This tutorial concerns binders for the putative nitrogen regulatory protein P-II from Thermotogae.

Target sequence: MSDVCAIIAIVERGRAEEIVKAARAAGARGATVSFGRGTSDNEIKKFLHINVESSKEIILILTKRSDLDGIFQAVVDSGKLEEEGKGIAFVLDVPKMVGRL
Starting binder, 84 residues: DDDDKPKKYKGEATVLNFKTGKRRRATYDLEYKKRGDTVYVKATINGEEVELEFTVSSKDPVVVLLAVIIAVLAVIELRFYLND

Computed backbone of the complex, before any changes:
């Protein structure tokens, strides 16, 4: 019965603030912006290196499905994510998400 | 198997609650392992320990790590939103 979706965007550093502002204006309840500080896993280094330069930022926006289309479009537009090399965005269903029970 | 040790990842997050206008910083240090399709995560978020368990059918290590990171970030966002 979960109505929650997760919007994930992976973008160059410096673009997250603009995307977050657009998501807020589109009705998002909140956002999390994250970057890695280190890993011993070579596979994650390869992943982060795919889009070059320094670290990328990961943006997570948890939203209700009823708000999804507006917020997702705002993320895509503000991040210019339909343009090659600007980053990616996708949506996941969130069936359950709990910390320790 | 010889590679039974948990994999590790460290990160930093800023959580924004648009309802309250508050902004909170979290650091997270996580360990995870996959057994079959089940991923077990032990994360320390700002010094507090959280354990997560969920399914990932992909065997691609990058997909698994991304799923783990997303799960931890979602815990951070929900936890801080609900506690603010």
């Amino acid at each position: 019965m979960s109505d929650v979706c997760a919007i994930i965007a992976i973008v160059e550093r410096g673009r997250a603030e603009e995307i977050v502002k657009a998501a807020r204006a589109a009705g998002a309840r909140g956002a999390t912006v994250s970057f890695g500080r280190g890993t011993s896993d070579n596979e994650i280094k390869k992943f982060l290196h795919i889009n070059v330069e320094s670290s990328k930022e990961i943006i997570l926006i948890l939203t209700k499905r009823s708000d999804l289309d507006g917020i997702f479009q705002a993320v895509v537009d503000s991040g210019k994510l339909e343009e090659e090399g600007k980053g990616i965005a996708f949506v996941l269903d969130v069936p359950k998400m709990v910390g320790r029970l | 198997d010889d590679d039974d040790k948990p994999k590790k990842y460290k990160g930093e997050a800023t959580v924004l609650n648009f309802k309250t206008g508050k902004r909170r910083r979290a650091t997270y240090d996580l360990e995870y392992k996959k057994r079959g399709d089940t991923v077990y995560v032990k994360a320390t978020i700002n010094g507090e320990e959280v354990e997560l368990e969920f399914t990932v059918s992909s065997k691609d290590p990058v997909v698994v790590l991304l799923a783990v990171i997303i799960a931890v970030l979602a815990v951070i966002e929900l936890r801080f939103y609900l506690n603010d």

Every structure and every verdict on binding here is computed from predicted models; nothing has been measured.

The starting binder is the first running best. If you have a moment, can you work out whether swapping isoleucine 70 to phenylalanine, on the binder's helix, gives the target a stronger partner than the running best?

Result: No, a weaker one is predicted, so the starting binder stays. Ile70 nestles against the target's Ile8, Phe90 and Leu92; Phe70 keeps the first two but loses Leu92. The likely reason is size: a bulky ring fills this greasy spot less neatly than a compact branched chain.

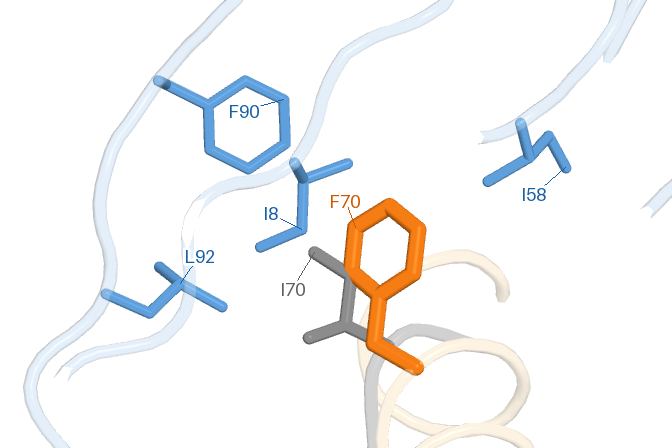
Close-up of isoleucine 70 to phenylalanine, with the old side chain in gray, the new one in orange and the target's Ile8, Ile58, Phe90 and Leu92 in blue. These views use one predicted model apiece and draw its polar contacts as dashes; the description keeps to bonds found in a majority of the models.

True or false: the mutant with leucine 16 to glutamate, on the binder's first strand, would outperform the running best in binding the target.

Result: True, it is predicted to outperform it, and it becomes the running best. Leu16 rests on the target's Val20, while its backbone pairs with Ala31. Glu16 keeps that pairing and exchanges the greasy contact for a salt bridge with the target's Arg24. Opposite charges attract, which probably helps here.

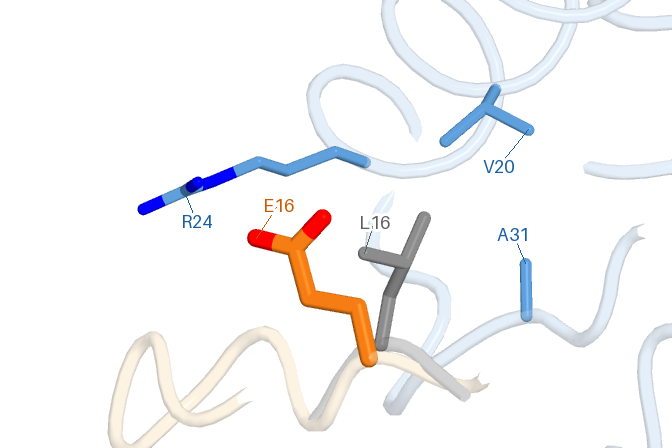
Close-up of leucine 16 to glutamate beside the target's Val20, Arg24 and Ala31.

With three swaps at once, lysine 7 to arginine on the first strand, and leucine 65 to phenylalanine and isoleucine 70 to leucine on the helix, is binding to the target tightened or loosened?

Result: Loosened, and by a wide margin in the predictions; the Glu16 binder remains the running best. Arg7 forms a salt bridge with the target's Asp41, where Lys7 made only light contact, and Phe65 still covers Ile44, as Leu65 did. Leu70 keeps Ile8 but loses Leu92. That lost contact may contribute, but three swaps made together cannot be blamed one by one.

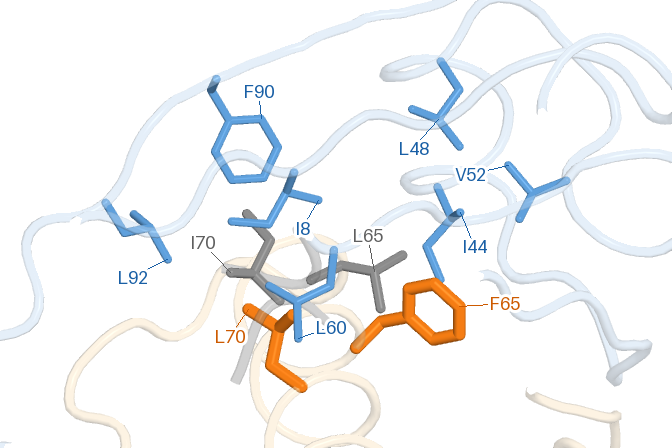
Close-up of isoleucine 70 to leucine and leucine 65 to phenylalanine, with the target's Ile8, Ile44, Leu48, Val52, Leu60, Phe90 and Leu92.

Could you check whether changing glutamate 16 to isoleucine, and nothing else, gives the target a stronger partner than the running best?

Result: No, a far weaker one, as modelled, so Glu16 stays. Ile16 still pairs through its backbone with the target's Ala31, but the salt bridge with Arg24 disappears and no side-chain contact replaces it. An uncharged side chain cannot answer arginine's positive charge, which plausibly accounts for some of the loss.

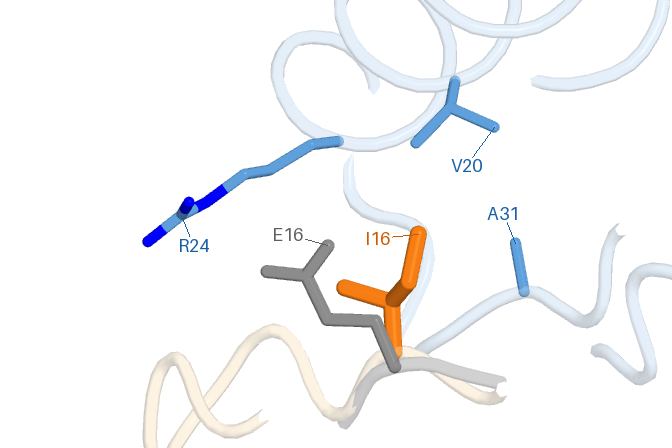
Close-up of glutamate 16 to isoleucine beside the target's Val20, Arg24 and Ala31.

True or false: the mutant combining glutamate 16 to isoleucine, threonine 27 to aspartate on the second strand and glutamate 77 to aspartate on the helix would outperform the running best in binding the target.

Result: True, it is expected to outperform it, and all three swaps are carried forward. This time Ile16 does settle against the target's Val20. Asp27 has no lasting contact with the target. Asp77 keeps its hydrogen bond to Thr32 and its place against Leu62, but gives up Glu77's contact with Ala31 and its hydrogen bonds to the backbone of Thr32 and Leu62. Elsewhere, the binder's Arg23 gains a salt bridge with the target's Glu17. Since Ile16 alone fares badly, its companions seem to matter, though the contacts don't show which one, or how.

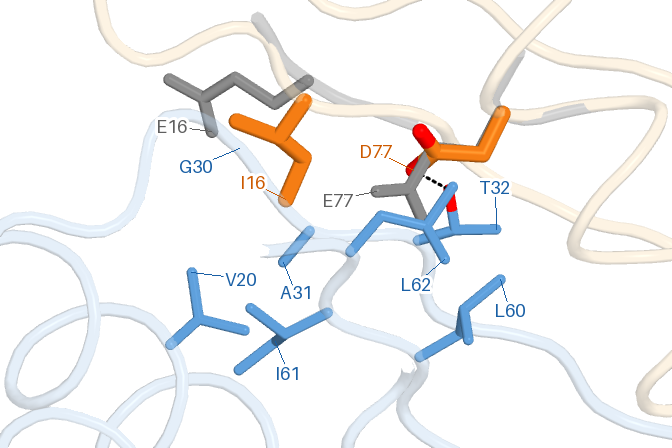
Close-up of glutamate 77 to aspartate and glutamate 16 to isoleucine, with the target's Val20, Gly30, Ala31, Thr32, Leu60, Ile61 and Leu62.

With phenylalanine 18 to glutamate in a loop, glutamate 51 to isoleucine on the fourth strand and arginine 79 to tyrosine on the helix, is binding to the target tightened or loosened?

Result: Loosened, and heavily, by prediction; the running best is unchanged. Phe18 spreads over the target's Val20, Arg24, Ala28, Arg29 and Gly30. Glu18 gains a salt bridge with Arg24 and still lies against both arginines, but loses the other three. Positions 51 and 79 have no lasting target contact before or after. The likeliest weak point is the missing aromatic bulk at 18, though this trio alone can't prove it.

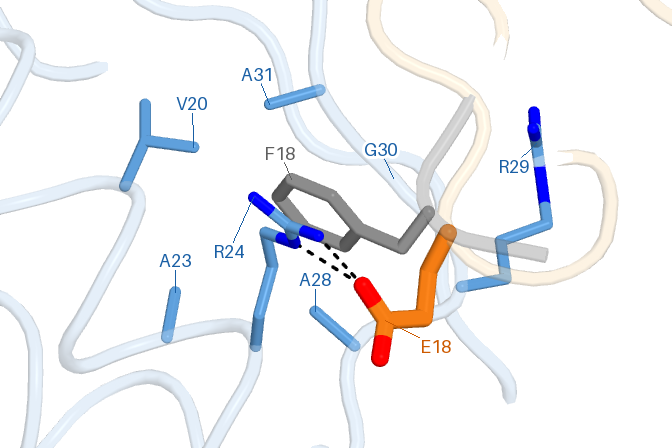
Close-up of phenylalanine 18 to glutamate, with the target's Val20, Ala23, Arg24, Ala28, Arg29, Gly30 and Ala31.

Would you look into whether lysine 8 to leucine and glycine 11 to tyrosine, both on the first strand, together with leucine 52 to phenylalanine on the fourth, give the target a stronger partner than the running best?

Result: No, a far weaker one is predicted, and none of the three is kept. Lys8 holds the target's Thr39 and Ser40 through its backbone; Leu8 has no lasting contact. Tyr11 gains a broad contact with Phe35 and Gly36, where Gly11 only brushed the surface, yet the neighboring Lys7 loses its salt bridge with Asp41 and Tyr9 loses its contacts with Gly36. Position 52 doesn't reach the target. Tyrosine's bulk may disturb the strand, but the trio leaves the cause open.

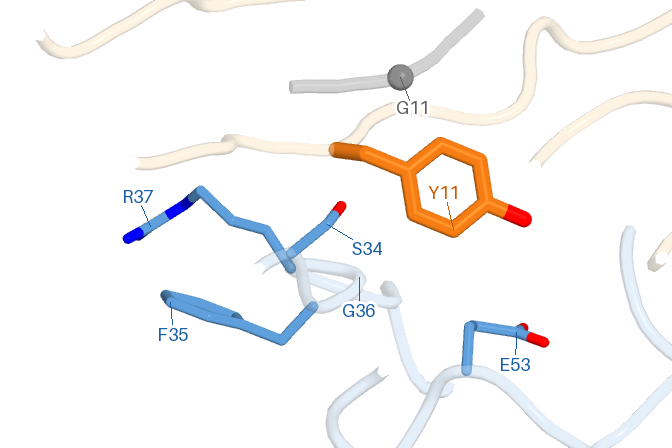
Close-up of glycine 11 to tyrosine, with the target's Ser34, Phe35, Gly36, Arg37 and Glu53.

True or false: the mutant with valine 62 to asparagine, on the helix, would outperform the running best in binding the target.

Result: False, the two are predicted to tie, so Val62 stays. Val62 sits against the target's Phe47; Asn62 only grazes Phe47 and Lys46. Lys7's salt bridge and Lys8's backbone hydrogen bonds also vanish from the model. Those losses would suggest a penalty, and the contacts don't explain why none appears.

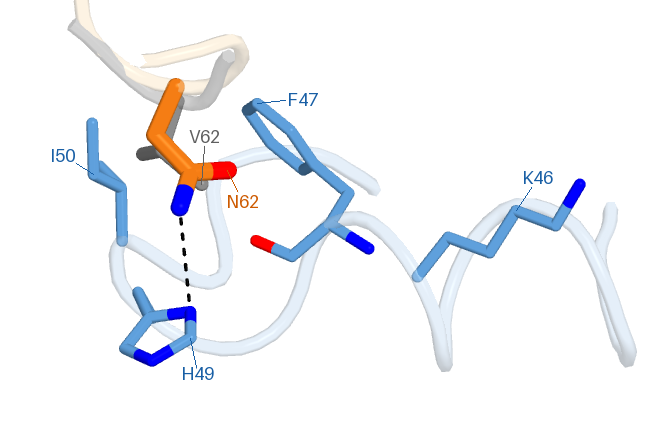
Close-up of valine 62 to asparagine, with the target's Lys46, Phe47, His49 and Ile50.

With lysine 7 to glutamate and alanine 13 to glycine on the first strand, plus tyrosine 28 to phenylalanine on the second, is binding to the target tightened or loosened?

Result: Loosened, and drastically: the prediction no longer places this mutant reliably on the target, and the running best stands. Before the swaps, Lys7 bridges to the target's Asp41, Ala13 lightly meets Thr32, Val33 and Ser34, and Tyr28 hydrogen-bonds to Ser34. Glutamate would face Asp41 with a matching negative charge, a plausible source of trouble, but the three swaps are not separated.

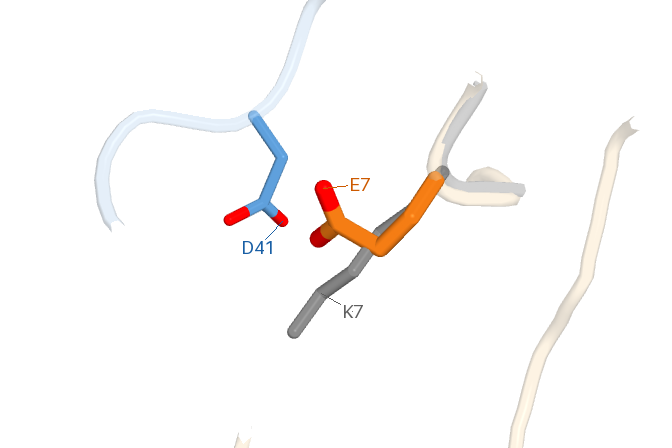
Close-up of lysine 7 to glutamate near the target's Asp41, with the mutant laid onto the earlier design's pose.

If time allows, could you see whether threonine 14 to arginine, on the first strand, gives the target a stronger partner than the running best?

Result: No, an equivalent one, according to the predictions, so Thr14 remains. Arg14 keeps the backbone pairing with the target's Val33 and adds a salt bridge with Glu57. The opposite charges suit each other, but the new bridge brings no predicted gain, and the contacts don't say why.

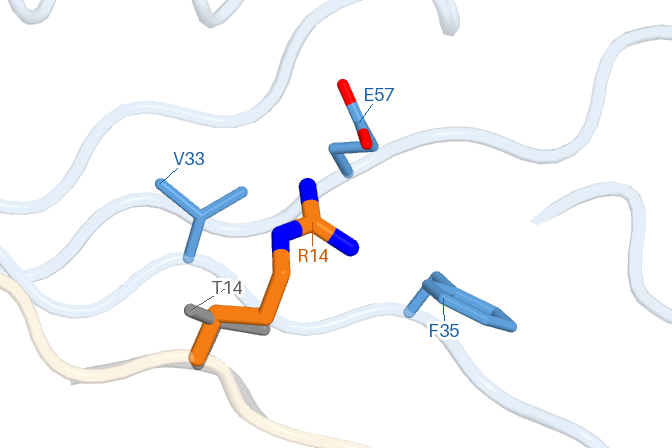
Close-up of threonine 14 to arginine, with the target's Val33, Phe35 and Glu57.

True or false: the mutant with alanine 13 to phenylalanine, on the first strand, would outperform the running best in binding the target.

Result: False, it is predicted to underperform, and Ala13 stays. Both side chains touch the target's Thr32, Val33 and Ser34 only lightly. The contacts therefore don't explain the drop; perhaps the extra bulk is simply hard to accommodate.

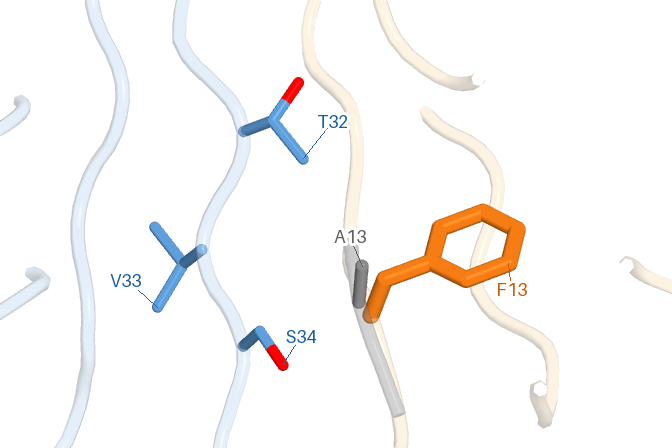
Close-up of alanine 13 to phenylalanine, with the target's Thr32, Val33 and Ser34.

With glycine 21 to aspartate, on the second strand, is binding to the target tightened or loosened?

Result: Tightened, by the look of the models, and this mutant becomes the running best. Gly21 has no lasting contact with the target, whereas Asp21 forms a salt bridge with Arg24. Phe18 also gains a backbone hydrogen bond to Arg24. Placing a negative charge near a positive one is the probable benefit.

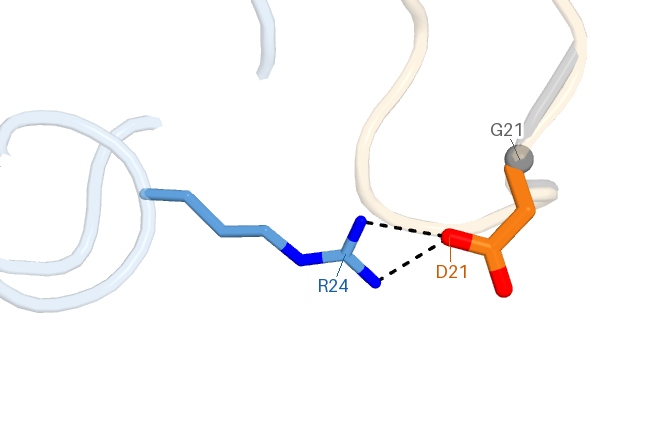
Close-up of glycine 21 to aspartate beside the target's Arg24.

Can you tell whether phenylalanine 18 to glycine, a single swap in the loop, gives the target a stronger partner than the running best?

Result: No, a far weaker one is expected, so Phe18 is retained. Gly18 keeps the backbone hydrogen bonds to the target's Arg24 and Arg29, but every side-chain contact with Val20, Arg24, Ala28, Arg29 and Gly30 is gone. With the backbone bonds intact, the missing ring is the likely cause.

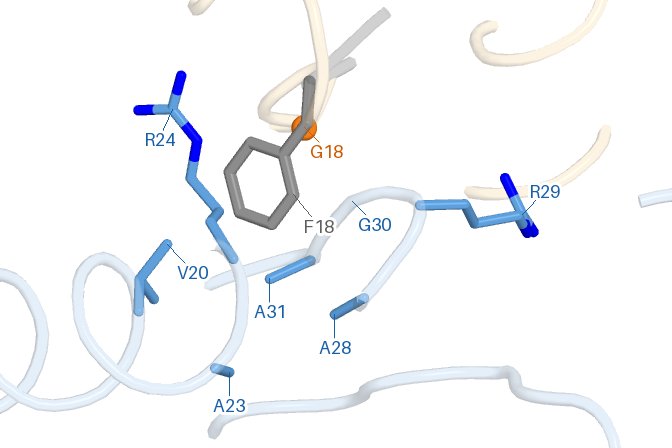
Close-up of phenylalanine 18 to glycine, with the target's Val20, Ala23, Arg24, Ala28, Arg29, Gly30 and Ala31.

True or false: the mutant with lysine 10 to arginine and valine 15 to threonine on the first strand, and leucine 65 to phenylalanine on the helix, would outperform the running best in binding the target.

Result: False, the two come out level in the predictions, and the running best is kept. Arg10 preserves the backbone pairing with the target's Arg37 and Gly38 and adds a hydrogen bond to Arg37's backbone, though two positive charges now sit close together. Thr15 trades Val15's greasy contact with Thr32 for a hydrogen bond. Phe65 reaches beyond Ile44 to Leu48 and Ile58, while Ile16 loses Val20. Gains and losses may cancel.

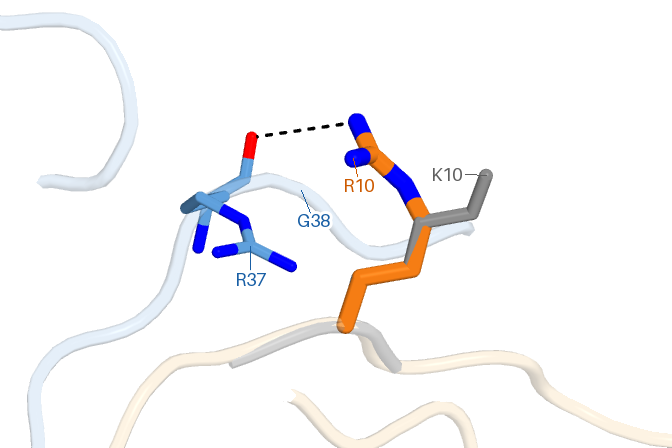
Close-up of lysine 10 to arginine, from the mutant that also changes positions 15 and 65, with the target's Arg37 and Gly38.

With lysine 10 to arginine, leucine 65 to phenylalanine and valine 75 to alanine, the last two on the helix, is binding to the target tightened or loosened?

Result: Seemingly neither; a tie is predicted, and nothing is carried forward. Arg10 shows only the backbone pairing that Lys10 already had. Phe65 again extends from Ile44 to Leu48 and Ile58, while Val62 loses Glu43 and Leu66 loses Ile10. Position 75 has no lasting target contact either way. The larger ring's added reach may be offset by those losses.

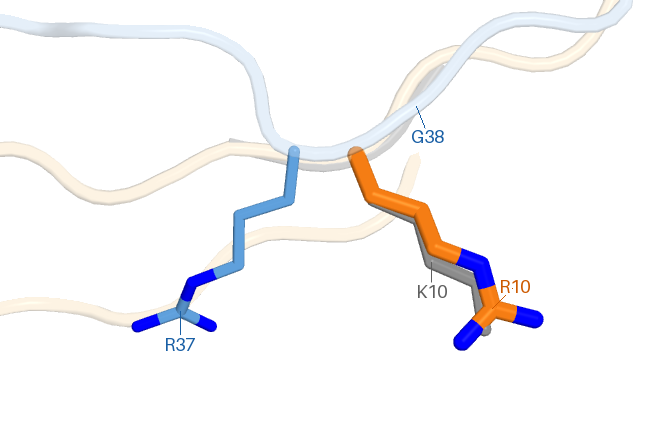
Close-up of lysine 10 to arginine, from the mutant that also changes positions 65 and 75, with the target's Arg37 and Gly38.

Could you judge whether glycine 11 to histidine, on the first strand, gives the target a stronger partner than the running best?

Result: No, a far weaker one, by prediction, so Gly11 stays. His11 presses against the target's Gly36, but Lys7's salt bridge and Lys8's backbone hydrogen bonds are lost. The Asn62 mutant loses those too and still ties, so they can't be the whole story. A side chain of any size may simply be unwelcome here.

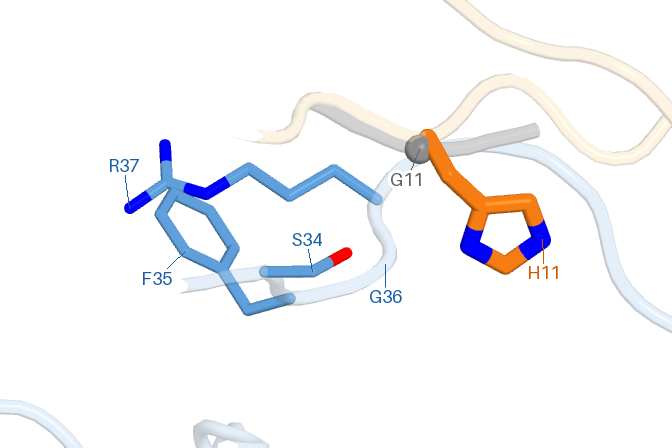
Close-up of glycine 11 to histidine, with the target's Ser34, Phe35, Gly36 and Arg37.

The overall best is therefore the Asp21 mutant. It differs from the starting binder by leucine 16 to isoleucine, glycine 21 to aspartate, threonine 27 to aspartate and glutamate 77 to aspartate, and is predicted to bind far better.

Final binder: DDDDKPKKYKGEATVINFKTDKRRRADYDLEYKKRGDTVYVKATINGEEVELEFTVSSKDPVVVLLAVIIAVLAVIDLRFYLND

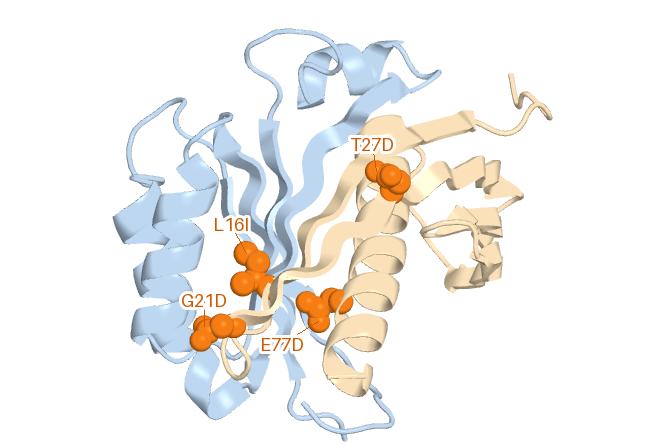
The whole final complex, with the target in pale blue, the binder in pale orange and the side chains that differ from the start shown as orange spheres.

What does this target want from a binder? The predictions favor a strand whose backbone pairs with the target's stretch from Ala31 to Ser40. Along that strand, keep glycine at 11: histidine alone is heavily penalized, and tyrosine fails in company. Keep alanine at 13, where phenylalanine is disfavored; glycine there was tried only within a failing trio.

Phe18 looks essential. Its ring covers the target from Val20 to Gly30, and neither glycine nor, in a trio, glutamate makes up for it. Nearby Arg24 welcomes a negative charge, most clearly from Asp21. Position 16 depends on its surroundings: glutamate beats leucine in the starting binder, while isoleucine succeeds only alongside Asp27 and Asp77, whose separate contributions remain unknown.

On the helix, greasy side chains suit the target's Ile8, Ile44, Phe47, Ile58, Leu62 and Leu92. Isoleucine is the safest choice at 70, since phenylalanine is worse and leucine appears only in a failing trio. Positions 14 and 62 tolerate the single swaps tried, and 10 and 65 tolerate theirs within tied combinations. A positive residue at 7 makes sense opposite Asp41, though no trial isolates it. Above all, avoid assuming that an added contact means better binding: Arg14 gains a salt bridge and is still predicted only to tie.